# Designing a nanobody against a Cyanobium DUF2555 protein

The target is a DUF2555 domain-containing protein from unclassified Cyanobium.

Target sequence: MSASITPQHLEAFDEAGVAELARRLEEDDYPSPFDGLADWHLMRALAIHRPDLARPYVHLVDQEPFDED

Starting nanobody, numbered sequentially along the chain: QVQLQESGGGLVQAGGSLRLSCAASGHIESINIMGWFRQAPGKEREFVGAIDWEIGIKSYADSVKDRFTISRDNAKNTVYLEMNNLKPEDTAVYYCAAMAIVLDQDGGIEKIVYWGQGTQVTVSS

This is the structural model for those sequences.
Amino acid sequence: MSASITPQHLEAFDEAGVAELARRLEEDDYPSPFDGLADWHLMRALAIHRPDLARPYVHLVDQEPFDED
Amino acid sequence: QVQLQESGGGLVQAGGSLRLSCAASGHIESINIMGWFRQAPGKEREFVGAIDWEIGIKSYADSVKDRFTISRDNAKNTVYLEMNNLKPEDTAVYYCAAMAIVLDQDGGIEKIVYWGQGTQVTVSS
Repeated sequence: MSASITPQHLEAFDEAGVAELARRLEEDDYPSPFDGLADWHLMRALAIHRPDLARPYVHLVDQEPFDED
Repeated sequence: QVQLQESGGGLVQAGGSLRLSCAASGHIESINIMGWFRQAPGKEREFVGAIDWEIGIKSYADSVKDRFTISRDNAKNTVYLEMNNLKPEDTAVYYCAAMAIVLDQDGGIEKIVYWGQGTQVTVSS
């Protein structure tokens, strides 16, 4: 299983798409942490490969929101 | 198509331990997250824990986080749930779940969730 987010996945995003992703992450707008972890992964990939879009939101992925043990 | 096969359920006394396994097969290259949910009789399915496959970040429901441990074996494409200090309220059908992040026809992002058939865990007092 090679689970990396590809650059092709990230081409789907524009400013509005990243803002909505950030809104969901910020508001914890998910049925469960299972869905939130996926969006965290997407934003983290955007911060690496599309910093033009992700720069205002990198604070949402600077810490590990789901590994709190 | 992704197939998830759970094993390891059973009957155990309160305070006991069980280890559940979930092996993934099929088109698993797009799976990013695997985890566990459970459903007790008359209740809605609830989140138990998840692990991200690439970096191994883990998340747990508050009710289990000091007692349950999720882990993975990359070579076997298998996620595990070690359940310790089991309580009668942990009695449920436990479901393995996997999430794939894929591109749809319009170039958008789609999240697809695959479910196993479930394995029964019963904790007697």

Every structure and binding effect described here is computed rather than measured.

1. The binder's D52 hydrogen-bonds to target H41, I55 rests on target W40, and in CDR3, V102 and L103 lie by target H9. Should we worry that D52S/I55F/V102W/L103F wrecks binding? No, predicted binding is about the same, and the starting design remains the incumbent. S52 keeps the hydrogen bond, suggesting that it needs no charge. F55 moves to target H41 and R44, F103 reaches target I5 and L42, and W102 finds no stable partner.

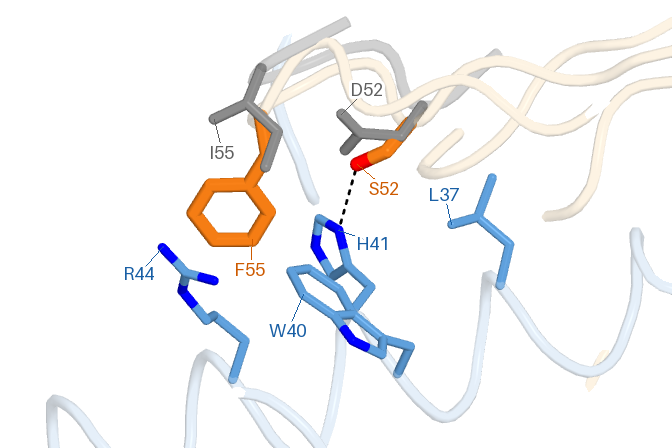
I55F and D52S beside target L37, W40, H41 and R44, with old side chains gray, new ones orange and target residues blue. These views use one predicted model apiece and draw its polar contacts as dashes; the text follows the consensus of the predictions, so the two can differ.

2. In CDR1, E29 grazes target S2 and A3, and G35 grazes target F34. In CDR2, D52 bonds to target H41 and S59 meets target F66. Is E29D/G35D/D52E/S59R expected to raise affinity? No, a decrease is expected. No reliable pose emerges, so the cause is uncertain, though a charge at binder position 35 may sit badly beside the target's aromatic ring.

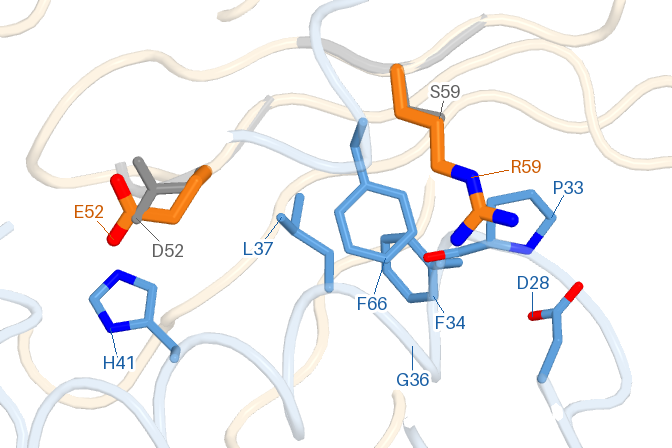
D52E and S59R, laid onto the earlier pose, near target F34, L37, H41 and F66.

3. The binder's I33 covers target F34, L37 and A38; I55 and I57 share target W40; and I101 touches target H9, A38 and L42. What is the verdict on I33V/I55L/I57Y/I101L? Favorable: binding is predicted to strengthen, and this becomes the incumbent. V33 keeps the same partners, L55 shifts to target H41 and R44, Y57 stays on W40, and L101 reaches target I5. Better-fitting nonpolar shapes may explain the gain, but no swap can be credited alone.

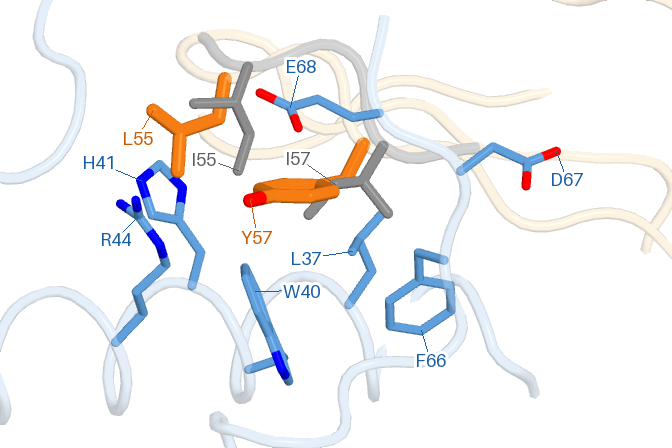
I57Y and I55L near target L37, W40, H41, R44 and F66.

4. The binder's N32 lies against target A38, G35 and I51 skim target F34 and L37 respectively, and I109 covers target H9, A12 and F13. Is the binder weaker or stronger with N32Y/G35S/I51V/I109V? Weaker, the prediction says. Y32 adds target I5 and H41 and S35 meets F34, while V109 loses H9 and the binder's M99 leaves target D35. These mixed changes single out no culprit.

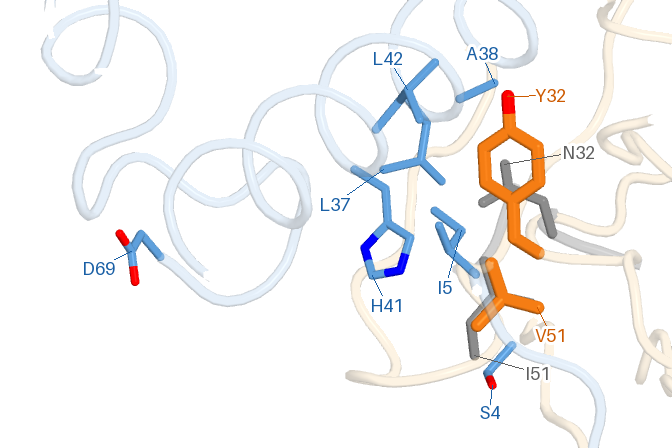
N32Y and I51V near target I5, L37, A38 and H41.

5. The incumbent still has N32 on target A38 and I109 on target H9, A12 and F13. Its K111 forms a salt bridge with target D39 but lies near the positive target R24. Is N32Y/I109P/K111Q cause for concern? No, it should enhance predicted binding, and it becomes the incumbent. Y32 spans target I5, A38 and H41, P109 holds A12 and F13, and Q111 hydrogen-bonds to both R24 and D39. A neutral amide plausibly serves both charges without repelling either. Y32 also featured in trial 4, so its companions evidently matter.

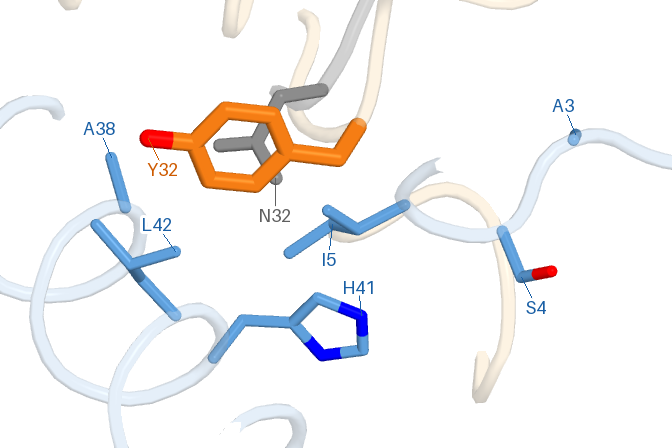
N32Y beside target I5, A38, H41 and L42.

6. The binder's L55 rests on target H41 and R44, and P109 on target A12 and F13. G56 brushes the target's acidic tail, and A98 brushes target F34. Should L55T/G56K/A98I/P109R increase affinity? No, a large decrease is expected, with no dependable pose. Trading nonpolar contacts for polar groups could be responsible, as could crowding at binder position 98.

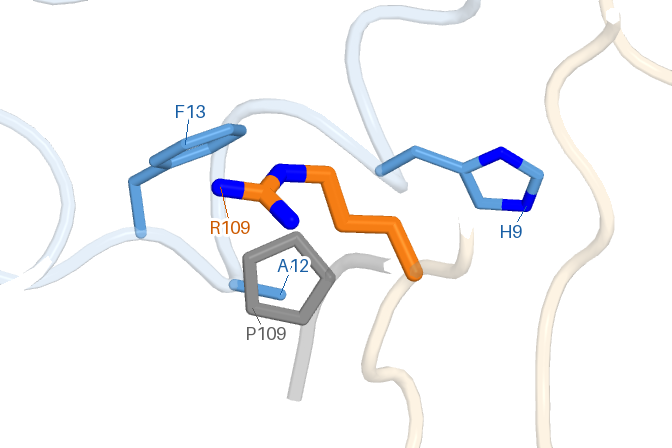
P109R, laid onto the earlier pose, near target H9, A12 and F13.

7. The binder's I31 and G107 skim target A3 and A12 respectively, Y32 spans target I5, A38 and H41, and D52 bonds to H41. How does I31R/Y32F/D52E/G107L fare? Unfavorably: predicted binding is much weaker. F32 keeps its partners, E52 keeps the hydrogen bond, and R31 and L107 gain no firm hold. The contacts do not explain the loss.

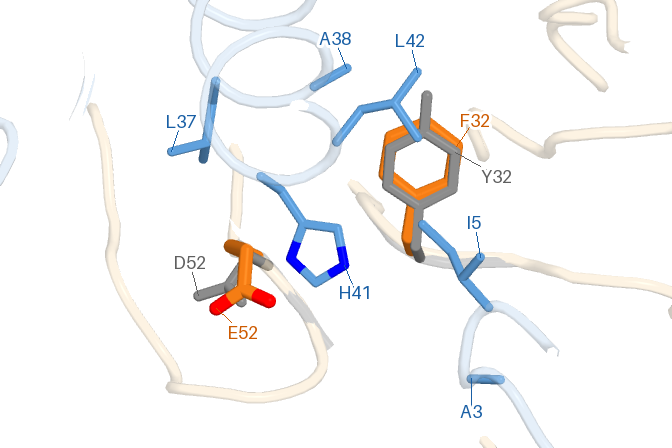
Y32F and D52E near target I5, L37, A38 and H41.

8. In CDR2, W53 touches target A3, E54 hydrogen-bonds to target H41, and L55 lies on H41 and R44. In CDR3, L103 meets target H9. Weaker or stronger with W53I/E54S/L55Y/L103F? Much weaker, as modelled. I53 moves to target M1 and F103 adds target Q8 and A12, but S54 loses the hydrogen bond, Y55 leaves R44, and the binder's L101 loses its backbone bond to H9. A looser CDR2 grip is one possible cause.

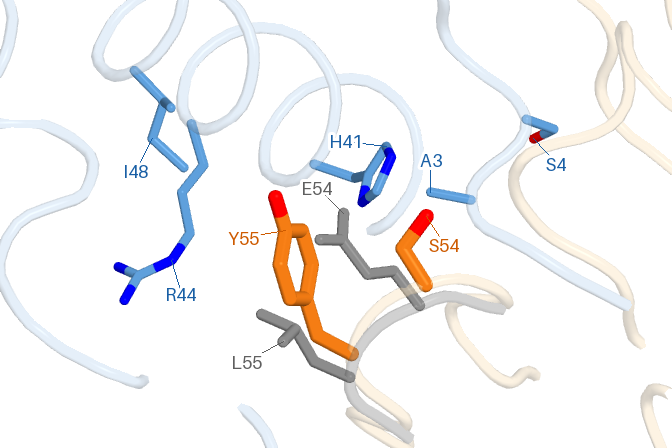
E54S and L55Y near target A3, S4, H41 and R44.

9. The binder's S59 touches target F66 and L101 lies on target H9 and F13, while A98 grazes target F34 and V102 grazes H9. Might S59H/A98W/L101S/V102I wreck binding? Yes, it is predicted to worsen greatly. The pose shifts: S101 bonds to target D39, H59 moves to target L37, and the binder's Y32 loses I5, A38 and H41. Removing leucine's nonpolar bulk or forcing in tryptophan may unseat the loops.

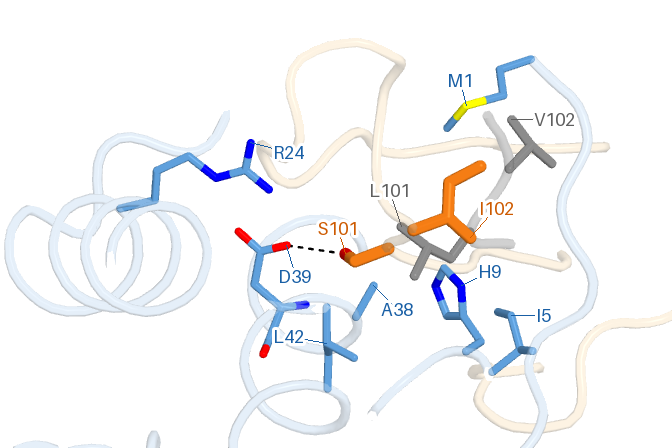
L101S and V102I, with the old binder laid onto the new pose, near target H9, D39 and L42.

10. In CDR3, A97 touches target F34, L101 covers target H9 and F13, and V102 and L103 lie by H9. Is higher affinity expected from A97S/L101I/V102S/L103I? No, a decrease is expected. S97 and I103 keep their partners, but I101 loses F13 and the backbone bond to H9. Isoleucine branches nearer the backbone than leucine and may fit less well here, consistent with trial 3.

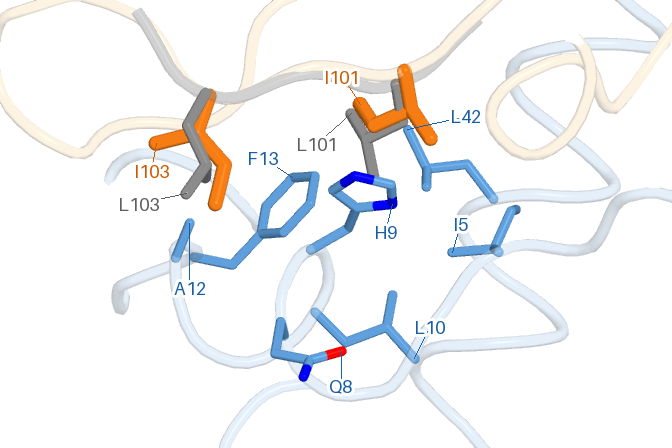
L101I and L103I near target I5, H9, F13 and L42.

11. In CDR1, I28 and S30 have no lasting target contact and I31 only brushes target A3, on which the binder's W53 rests. What is the verdict on I28T/S30N/I31V/W53L? Favorable: stronger binding is predicted, making this the incumbent. N30 hydrogen-bonds to the backbone of target T6 and touches H9, while L53 keeps A3. The binder's L101 gains target I5 but loses its backbone bond. The new polar contact may help, although its share is not isolated.

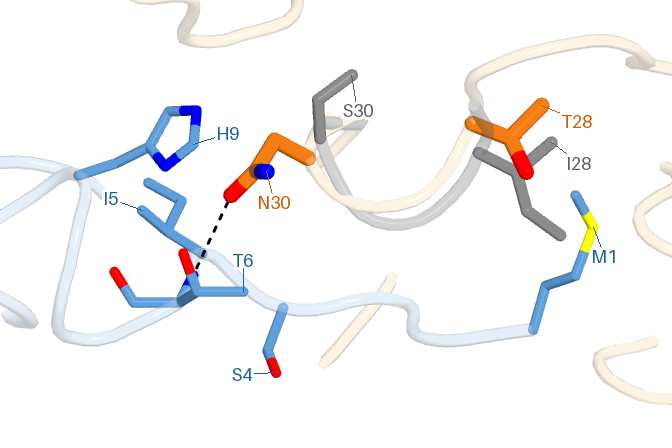
S30N and I28T near target M1, S4, T6 and H9.

12. The binder's N30 bonds to target T6, E54 lies against target H41, and A98 skims target F34. Does N30L/E54R/A98I make a weaker or stronger binder? A much weaker one, by prediction. L30 cannot make the side-chain hydrogen bond, I98 adds bulk without gaining contact, and the binder's L55 loses target R44. R54 still touches H41, but its positive charge may be unwelcome near R44.

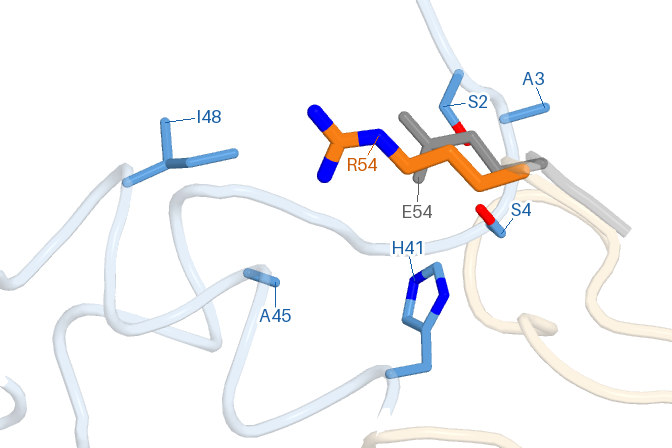
E54R near target S4, H41, A45 and I48.

13. The binder's Y32 spans target I5, A38 and H41; L55 covers target W40 and R44; A98 grazes target F34; and L101 meets target I5, H9, F13 and L42. Should we fear for binding with Y32D/L55M/A98V/L101D? Yes, a steep decline is predicted. D32 retains only H41, M55 loses W40, and D101 loses F13 and L42. The hydrogen bonds from binder N30 and Q111 also disappear. Short, charged aspartates probably suit this nonpolar patch poorly.

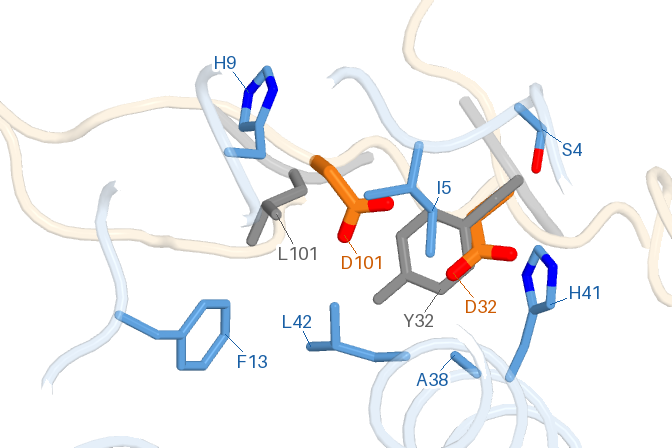
Y32D and L101D near target I5, F13, A38, H41 and L42.

14. The binder's A50 touches target F34, L53 touches target A3, and G107 skims target A12. Is A50P/L53V/G107F expected to increase affinity? No, little change is expected, and the incumbent stays. P50 adds target P33, L37 and F66, V53 keeps A3, and F107 finds no stable partner. Losses may offset the gains: binder F47 leaves F34, and binder Y57 loses a hydrogen bond to target E64.

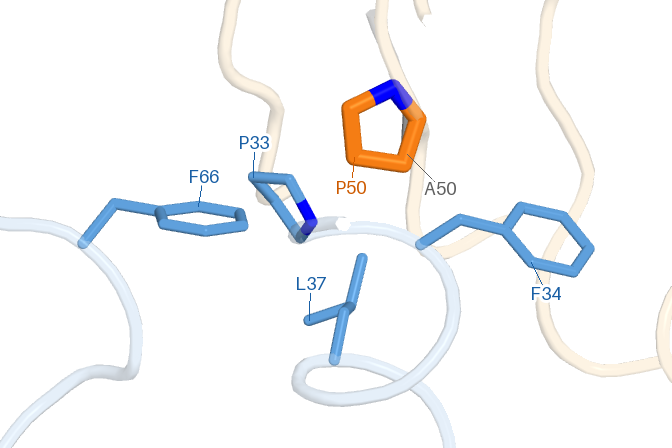
A50P beside target P33, F34, L37 and F66.

15. The binder's N30 bonds to target T6, and M34 grazes target F34. K58 pairs backbone to backbone with target D67 and forms a salt bridge with target D69. How is N30S/M34A/K58T judged? Indifferent: no real change is predicted, so the swaps are not kept. S30 bonds to T6 and H9, while T58 lets go of the tail. Those tail contacts may be worth little, perhaps because they are exposed to water.

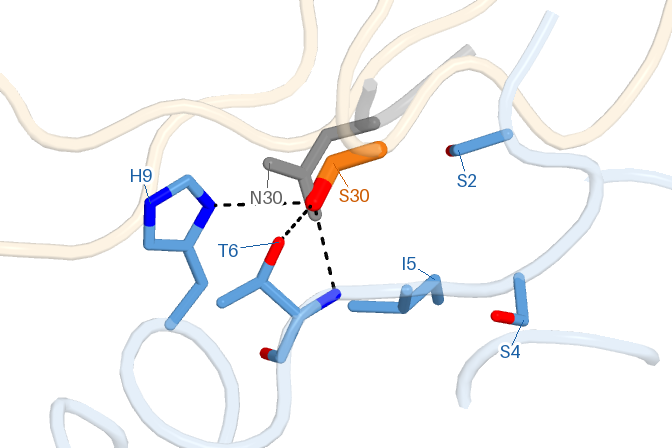
N30S near target S4, I5, T6 and H9.

16. In CDR1, Y32 spans target I5, A38 and H41, and V33 covers target F34, L37 and A38. In CDR2, L55 lies on target W40 and R44. Weaker or stronger with Y32V/V33F/L55D? Far weaker in the prediction, and no credible pose is found. Plausibly valine cannot fill tyrosine's place, phenylalanine crowds a snug site, or aspartate forfeits nonpolar contact.

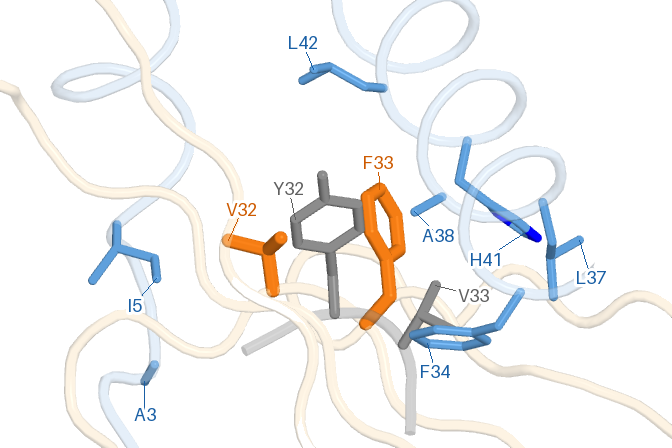
V33F and Y32V, near target I5, F34, L37, A38 and H41.

17. The binder's E29 brushes target S2 and S4, N30 bonds to target T6, K58 holds target D67 and D69, and V113 touches target F34. Could E29S/N30S/K58T/V113T ruin binding? No, predicted binding is about the same, and the incumbent stands. T113 keeps F34, while S30 and T58 make no lasting contact and the binder's L101 regains its backbone bond to target H9. Neither the T6 bond nor the tail salt bridge appears essential.

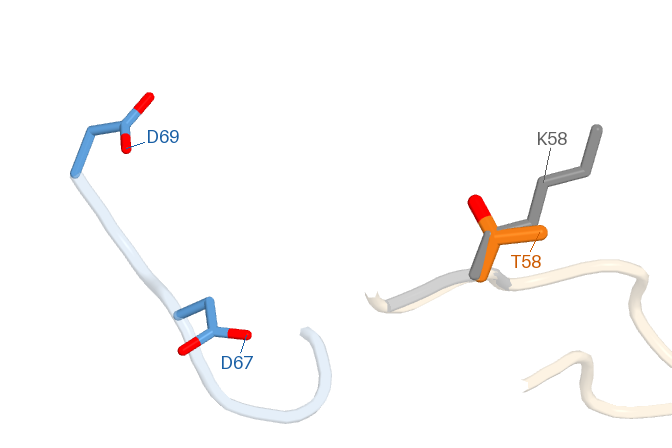
K58T beside target D67 and D69.

The best design overall comes from trial 11 and carries the swaps of trials 3, 5 and 11. Its modelled interface is confident, and it is predicted to bind far better than the start.

Final sequence: QVQLQESGGGLVQAGGSLRLSCAASGHTENVYVMGWFRQAPGKEREFVGAIDLELGYKSYADSVKDRFTISRDNAKNTVYLEMNNLKPEDTAVYYCAAMALVLDQDGGPEQIVYWGQGTQVTVSS

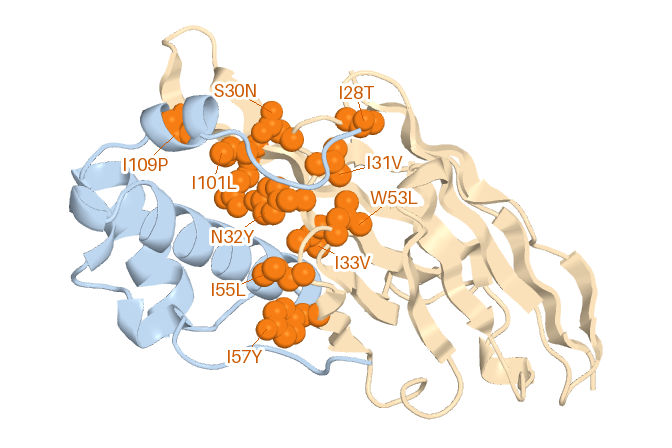
The final complex, with the target pale blue, the binder pale orange and side chains that differ from the start as orange spheres.

The predictions favor a largely nonpolar interface. Target F34 is surrounded by binder V33, F37, F47, A50, A97, M99 and V113. An aromatic ring at binder position 32 spans target I5, A38 and H41, leucine at 101 fits among target I5, H9, F13 and L42, and proline at 109 covers A12 and F13. Binder L55 and Y57 cover target W40. Among polar contacts, the predictions favor a short hydrogen-bonding side chain at binder position 52 for target H41, and neutral glutamine at 111 between target R24 and D39. Binder positions 30 and 58 look more forgiving.

The predictions disfavor aspartate at binder positions 32, 55 or 101, serine at 101, glutamate at 52, replacing E54, and anything larger than alanine at 98. Each was tried only alongside other swaps, so these warnings are inferences.